The target is a DprA winged helix domain-containing protein from an Acidobacteriota bacterium.

Target sequence: MRPMTPTLLSAGIARDLLTLRQEFFDMPGLCLTAPQVVRLLDVPPEAADCMLTTLLQEGYLFRTTSGAYDRRYPARVES

Starting nanobody, numbered sequentially along the chain: QVQLQESGGGSVQAGGSLTLSCAASGYTDGLIMMGWFRQAPGKENEGVAAIWIAAGYTTYADSVKGRFTISRDNAKDTVYLRMNSLKPEDTAIYYCASEKFSERRGRYESYWGQGTQVTVSS

Structure prediction before any mutation:
Amino acid sequence: MRPMTPTLLSAGIARDLLTLRQEFFDMPGLCLTAPQVVRLLDVPPEAADCMLTTLLQEGYLFRTTSGAYDRRYPARVES
Amino acid sequence: QVQLQESGGGSVQAGGSLTLSCAASGYTDGLIMMGWFRQAPGKENEGVAAIWIAAGYTTYADSVKGRFTISRDNAKDTVYLRMNSLKPEDTAIYYCASEKFSERRGRYESYWGQGTQVTVSS
Repeated sequence: MRPMTPTLLSAGIARDLLTLRQEFFDMPGLCLTAPQVVRLLDVPPEAADCMLTTLLQEGYLFRTTSGAYDRRYPARVES
Repeated sequence: QVQLQESGGGSVQAGGSLTLSCAASGYTDGLIMMGWFRQAPGKENEGVAAIWIAAGYTTYADSVKGRFTISRDNAKDTVYLRMNSLKPEDTAIYYCASEKFSERRGRYESYWGQGTQVTVSS
């Protein structure tokens, strides 16, 4: 009776969100525009916009002055 | 945790309308989407409609486009599924679902309601 993850409307987007999070984690200094996300993940533009807006709302990304998306880094530990 | 409570299910004749409601409670900060899934006897679970909280983006299964509308009450953690022009093929248990990122587990986790029966008689 319980739905399986691959059959959910959002299952592909959730998987793609994790992939996008990981790309930013693995590549310090990575900045991506929405069209670059479309190409990177092979997703429709609407899905890329949804994913990027979601990661902004979660505080994982911020929007640069040039309109790209960059990872928000954790606060520094003081020594 | 997040609790989801559906309401509004029932029986209706073909061509009729119903509106389902889903209220979220508990730790609802950070929910990224809310939506509806359905399962008919002998069939796979099917996504019906979803709304993405931050973007306001909505998606629909092809089988319900033009007949069903998902909406959200911004003042409450509640979504609605307005179902018009109902067909016998829409008969199913309808589940409310939501997703949230779990920092602890490093993944998006789903929350599900108990389901509400919708029966459309010919």

All structures and binding outcomes here are computed predictions, not measurements.

## Step 1: M33A, R107E

In the starting design, which is the first template, Met33 (CDR1) grazes target Ser10 and Arg107 (CDR3) grazes target Leu18. M33A with R107E probably leaves the binder holding the target about as tightly, and the template stays. The pose shifts: Ala33 brushes target Leu8 and Leu9, Glu107 has no stable partner, and binder Ile32, Ala50 and Trp52 gain packing. Neither original side chain seems essential.

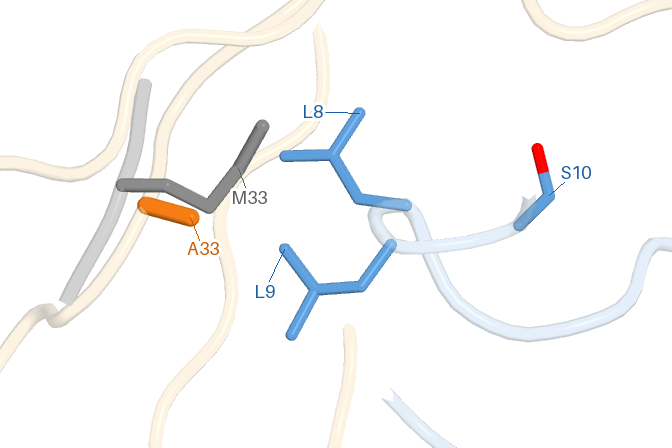
M33A beside target Leu8, Leu9 and Ser10, with the old side chain gray, the new one orange and the target blue. Dashes in these pictures mark polar contacts in a single prediction; the description keeps to bonds found in a majority of the models.

## Step 2: R107E, Y108W

R107E returns alongside Y108W, which replaces a CDR3 tyrosine resting on Ala14, Leu17 and Leu18 of a target helix. The predicted effect on binding is unfavorable, and the template is kept. No reliable pose emerges. Since step 1 tolerates R107E, the bulkier tryptophan is the likelier cause.

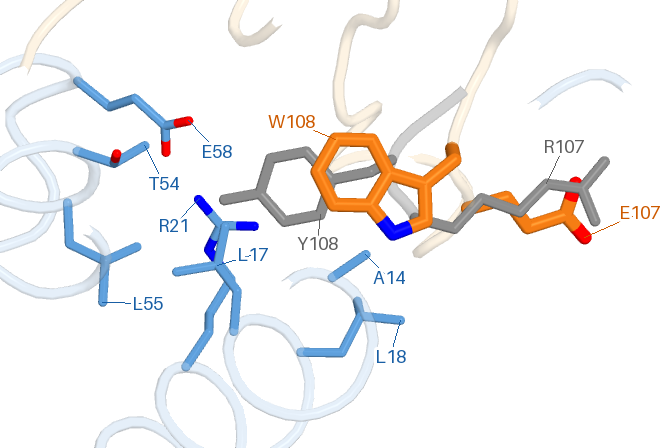
Y108W and R107E near target Ala14, Leu17 and Leu18.

## Step 3: Y57E, T59G, G106K, Y108W

Y108W is now joined by Y57E, T59G and G106K. In CDR2, Tyr57 lies against target Glu46 and Cys50, and Thr59 skims target Leu9; Gly106 in CDR3 skims target Leu18. The set is expected to lower affinity and is dropped. Its placement is uncertain, but besides the tryptophan, a glutamate facing target Glu46 could be repelled.

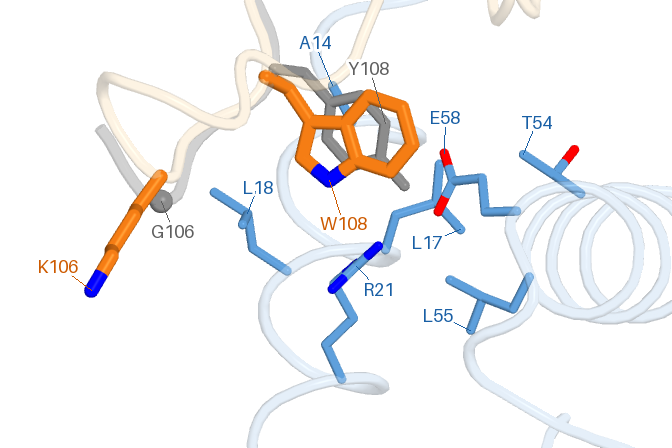
Y108W and G106K, overlaid on the template's pose, near target Leu17, Leu18 and Arg21.

## Step 4: M33N, A54H, F101Y, R107E

M33N and R107E change lightly engaged positions. A54H replaces a CDR2 alanine against target Thr53 and Gln57, and F101Y a CDR3 phenylalanine against target Arg21. The variant's affinity is estimated to be higher than the template's, and all four substitutions carry forward.

Asn33 packs against target Leu8, His54 against Gln57 and Tyr101 against Arg21, while Glu107 only grazes Leu18. Binder Trp52 gains a hydrogen bond to target Ser10 and contact with Leu17. CDR2 may be better seated, though no single substitution can be credited.

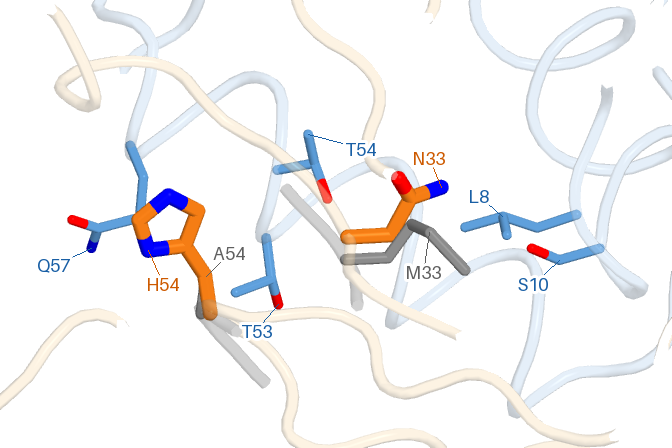
A54H and M33N with target Leu8, Ser10, Thr53 and Gln57.

## Step 5: W52H, H54N, E99R, Y101D

Binder Trp52 spans target Ser10, Ile13, Leu17 and Cys50, His54 meets Gln57, Tyr101 meets Arg21, and Glu99 brushes Thr7, Leu8 and Ala14. Together, W52H, H54N, E99R and Y101D are likely to be strongly detrimental to binding, so the template stands. The complex is not predicted with confidence. A small, polar histidine may cover the hydrophobic patch under position 52 poorly.

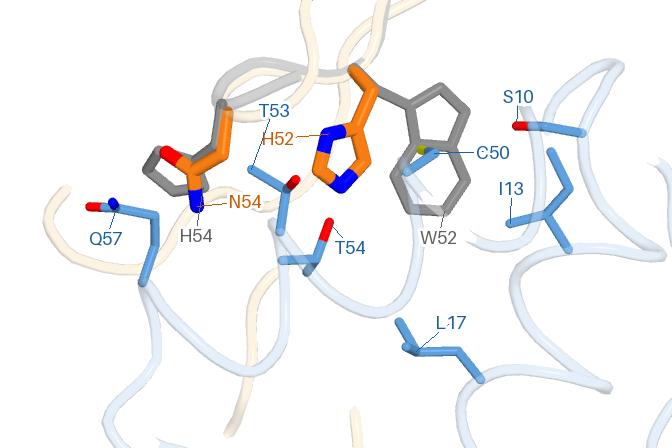
W52H and H54N, overlaid on the template's pose, near target Ile13, Cys50 and Gln57.

## Step 6: I32Y, W52F, H54S, G56S

Binder Ile32 lies on target Thr54 and Glu58, Trp52 on the Ile13 patch and His54 on Gln57, while Gly56 has no lasting contact. I32Y, W52F, H54S and G56S probably leave the binder much weaker, and they are discarded. With no dependable pose, the cause is unresolved; crowding by tyrosine at 32 is one possibility.

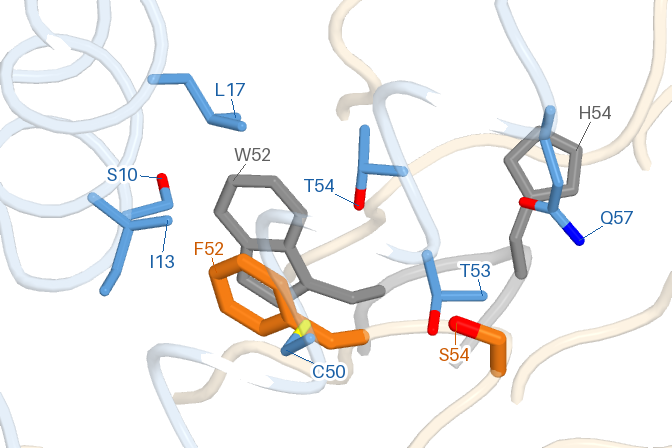
W52F and H54S near target Ser10, Ile13, Cys50 and Gln57.

## Step 7: H54A, Y101F, E103Y, E107R

H54A, Y101F and E107R restore the starting residues facing target Gln57, Arg21 and Leu18, and E103Y changes a binder residue with no regular partner. The computed effect on binding is unfavorable, leaving the template unchanged. No convincing pose forms. Asn33 alone may not sustain the gain of step 4, but the added tyrosine confounds that reading.

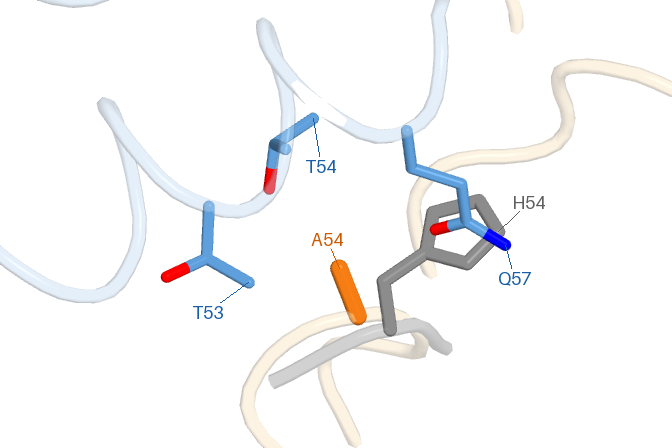
H54A near target Thr53, Thr54 and Gln57.

## Step 8: Y57L, T59N, Y101E, S110N

Binder Tyr57 now covers target Ile13 and Cys50, and Tyr101 rests on Arg21. Binder Thr59 lightly touches target Leu9 and Ser10, as Ser110 does Pro6. Y57L, T59N, Y101E and S110N are expected to lower affinity sharply and are not kept. The docking is unreliable. Removing two aromatic rings plausibly costs more than a glutamate near target Arg21 can recover.

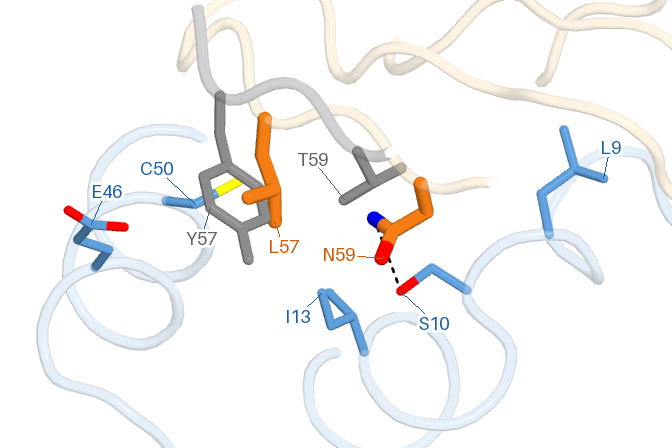
Y57L and T59N near target Leu9, Ile13 and Cys50.

## Step 9: A55R, Y57R, E107D, Y108M

A55R and Y57R replace residues lying against target Cys50. E107D alters a glancing contact with target Leu18, and Y108M replaces a ring that packs against target Leu17 and Leu18 and hydrogen-bonds to Glu58. Affinity is estimated to be far below that of the template, which remains. No trustworthy pose results. Methionine cannot reproduce the hydroxyl's bond, and arginines may fit poorly around target Cys50.

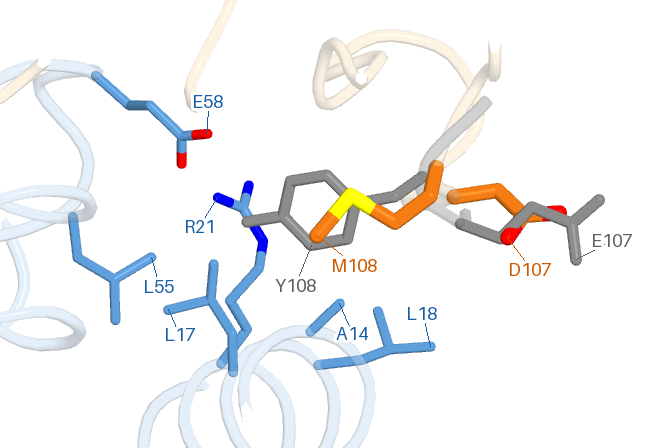
Y108M and E107D, overlaid on the template's pose, near target Leu17, Leu18 and Glu58.

## Step 10: W52Y, Y57D, E99S, Y101N

Binder Trp52 and Tyr57 share target Ile13 and Cys50, Glu99 lies loosely by Leu8, and Tyr101 meets Arg21. W52Y, Y57D, E99S and Y101N are likely to harm binding severely and are set aside. The binder is not placed with confidence, perhaps because so much nonpolar surface gives way to polar groups.

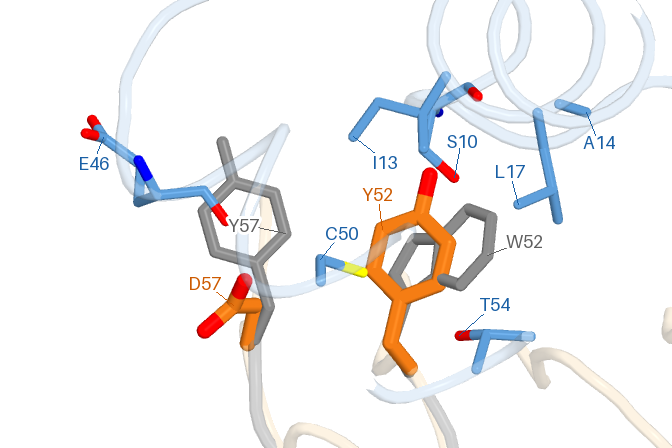
W52Y and Y57D, overlaid on the template's pose, near target Ile13, Glu46 and Cys50.

## Step 11: W52F, A55S

W52F removes the indole that hydrogen-bonds to target Ser10 and covers the Ile13 patch. A55S adds a hydroxyl beside target Cys50 and Thr53. The pair probably makes the binder hold the target more tightly, and it becomes the template.

In a shifted pose, Phe52 packs against target Ser10, Ile13 and Cys50, and Ser55 keeps the alanine's contacts. Binder Asn33 now hydrogen-bonds to target Ser10, and Tyr101 reaches Leu18. The smaller ring may permit this reseating, although A55S could contribute. The loss in step 6 therefore seems to involve the substitutions accompanying W52F.

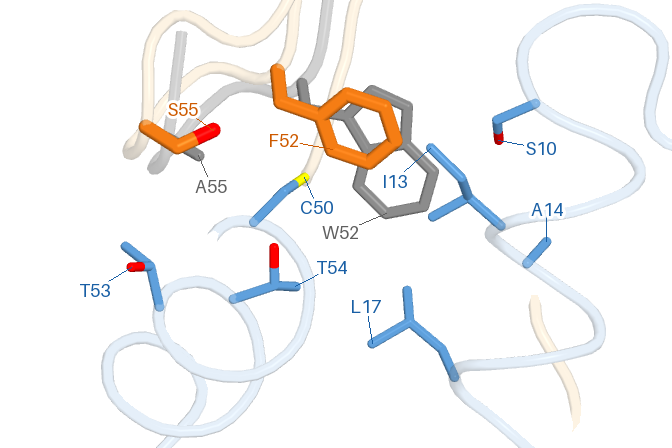
W52F and A55S with target Ser10, Ile13, Cys50 and Thr53.

## Step 12: G35M, F52H, H54S, S55Y

Binder Gly35 has no consistent contact, while Phe52, His54 and Ser55 line the target helix carrying Cys50, Thr53 and Gln57. For G35M, F52H, H54S and S55Y, the predicted effect on binding is strongly unfavorable, and the template is retained. The pose is uncertain. Histidine at 52 again accompanies a loss, and tyrosine may be too large for position 55.

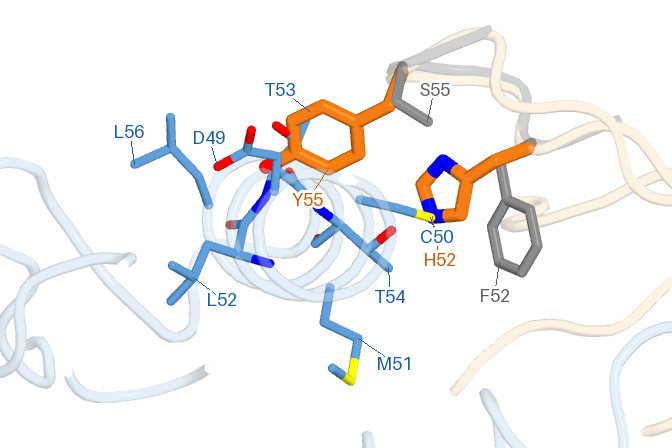
F52H and S55Y, overlaid on the template's pose, near target Cys50, Thr53 and Thr54.

## Step 13: F52Y, S55K, Y57G, E103G

F52Y, S55K and Y57G change the binder residues around target Cys50, with Tyr57 also touching Ile13 and Glu46. E103G removes a faint contact with target Glu78. The set is expected to reduce affinity greatly and is dropped. No reliable complex is predicted, possibly because glycine strips away packing while lysine crowds the helix.

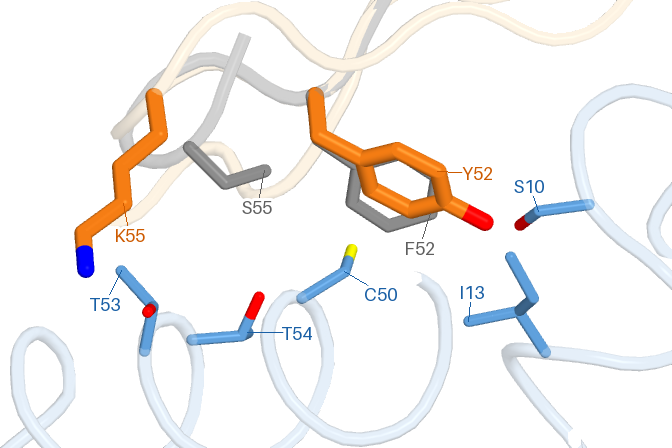
F52Y and S55K, overlaid on the template's pose, near target Ile13, Cys50 and Thr53.

## Step 14: N33M, T59I

N33M replaces the asparagine bonded to target Ser10, and T59I a threonine skimming target Leu9 and Ile13. Affinity is estimated to be lower, so the template stays. The pose moves, with Ile59 packing against target Leu9 and Met33 only brushing Ser10. The added hydrophobic contact apparently does not repay the lost hydrogen bond.

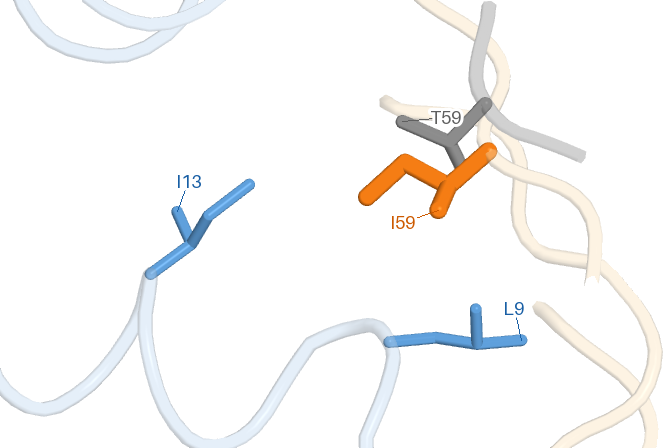
T59I beside target Leu9 and Ile13.

## Step 15: E99D, S110A

Binder Glu99 hydrogen-bonds to target Ser10 in this template, and Ser110 has no persistent partner. E99D with S110A is likely to be about neutral for binding and is not adopted.

The pose shifts. Asp99 packs against target Thr7 and Leu8 and bonds to the backbone of Leu8 and Leu9, while Ala110 meets Thr7. Binder Ile32, Asn33 and Phe37 gain packing on this loop, but Asn33 loses its bond to target Ser10 and Phe52 leaves target Ile13. The gains and losses appear to cancel.

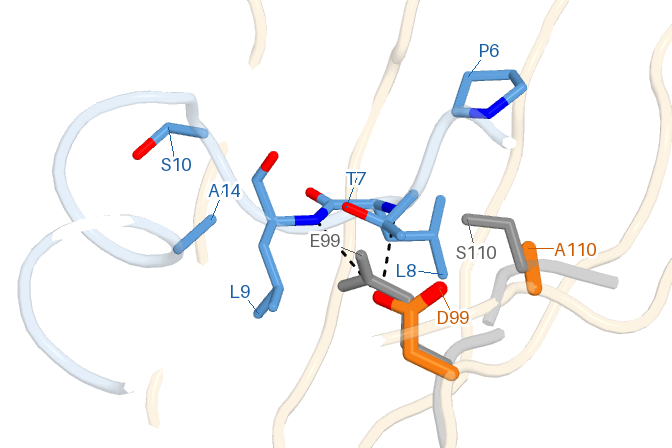
E99D and S110A along target Pro6, Thr7, Leu8, Leu9 and Ser10.

## Step 16: Y57K, Y108G

Binder Tyr57 covers target Ile13, Glu46 and Cys50, while Tyr108 covers Leu17 and Leu18 and bonds to Glu58. Y57K with Y108G probably weakens binding greatly, and the template holds. No credible pose remains. Glycine would leave the leucines uncovered, and any attraction between lysine and target Glu46 seems insufficient to compensate.

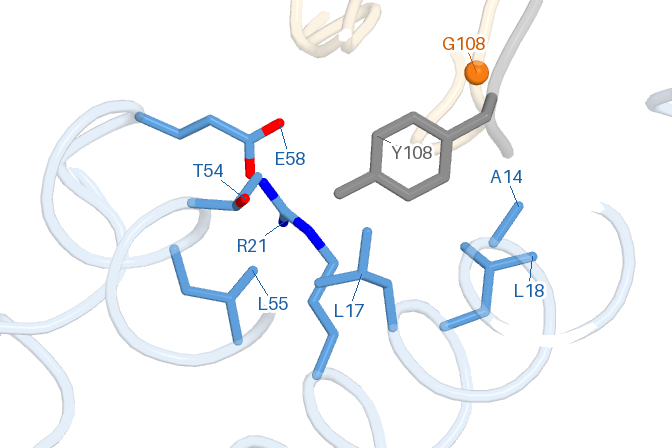
Y108G, overlaid on the template's pose, near target Leu17, Leu18 and Glu58.

## Step 17: N33Q, F52Y

N33Q lengthens the amide bonded to target Ser10, and F52Y adds a hydroxyl to the ring against target Ser10, Ile13 and Cys50. The modelled effect on binding is strongly unfavorable, and neither is kept. The placement is unreliable. These modest changes suggest a tight fit near target Ser10, though either could be responsible.

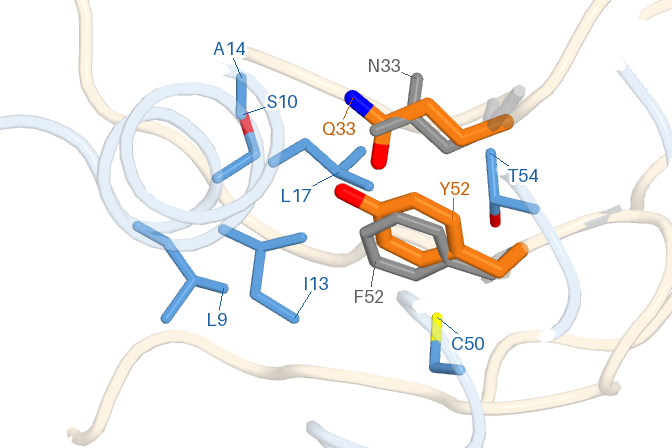
F52Y and N33Q near target Ser10, Ile13 and Cys50.

## Step 18: G35D, K100E

Neither Gly35 in CDR1 nor Lys100 in CDR3 touches the target consistently. G35D with K100E is expected to raise affinity greatly, and both carry forward.

In a shifted pose, Asp35 packs against target Leu8 and hydrogen-bonds to Ser10 and to the backbone of Leu9 and Ser10. Binder Asn33 gains packing on target Ser10, framework Phe37 reaches target Met4, and framework Asn45 bonds to the backbone of target Thr5. A short carboxylate suits the exposed backbone amides at the start of a helix, so Asp35 plausibly anchors the pose. Glu100 still has no steady contact, but its charge reversal may also contribute.

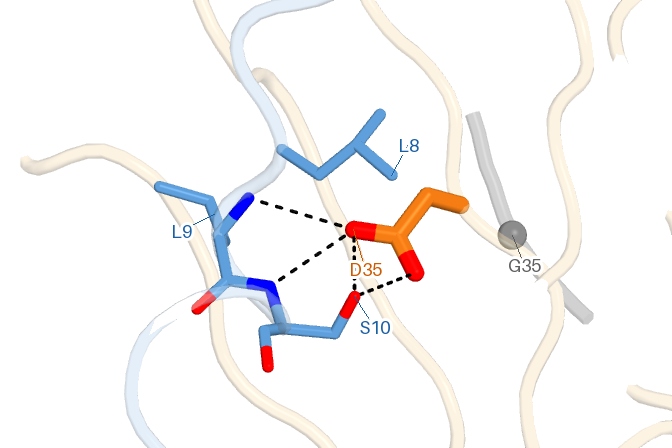
G35D beside target Leu8, Leu9 and Ser10.

## The resulting design

The step 18 variant is the best overall, with a confidently modelled interface and far stronger predicted binding than the start. It carries M33N, G35D, W52F, A54H, A55S, K100E, F101Y and R107E.

Final sequence: QVQLQESGGGSVQAGGSLTLSCAASGYTDGLINMDWFRQAPGKENEGVAAIFIHSGYTTYADSVKGRFTISRDNAKDTVYLRMNSLKPEDTAIYYCASEEYSERRGEYESYWGQGTQVTVSS

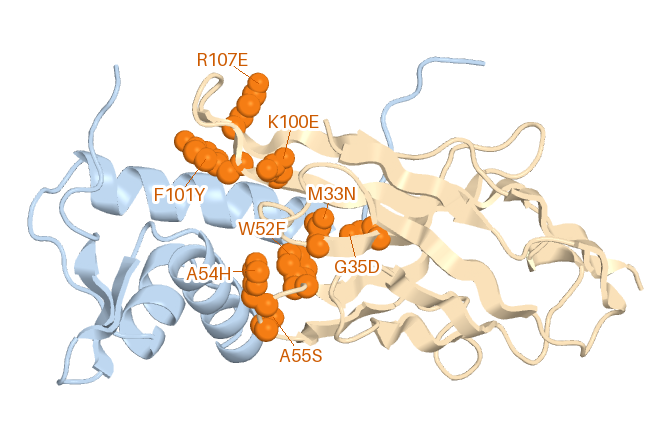
The whole final complex, with the target pale blue, the binder pale orange and side chains that differ from the start as orange spheres.

## What the predictions favor

Where the target's N-terminal loop enters the helix at Ser10, the predictions favor hydrogen-bonding partners: binder Asn33, Asp35 and Glu99. The framework holds the preceding stretch, with binder Phe37, Tyr95 and Trp112 packing against target Met4, and binder Asn45 and Gly47 bonding to target Thr7.

Around target Ile13 and Cys50, they favor phenylalanine at binder position 52, tyrosine at 57 and a small residue at 55, with His54 against target Gln57 and Ile32 against target Thr54. In CDR3, they favor Tyr108, which covers target Ala14, Leu17 and Leu18 and bonds to Glu58, and an aromatic ring at 101 against target Arg21.

Changes to avoid are histidine or tyrosine at binder position 52, large residues at 55, longer replacements for Asn33 once it bonds to target Ser10, and loss of Tyr57, Tyr108 or the ring at 101. All accompany lower predicted affinity, but always alongside other substitutions, so each individual penalty is an inference.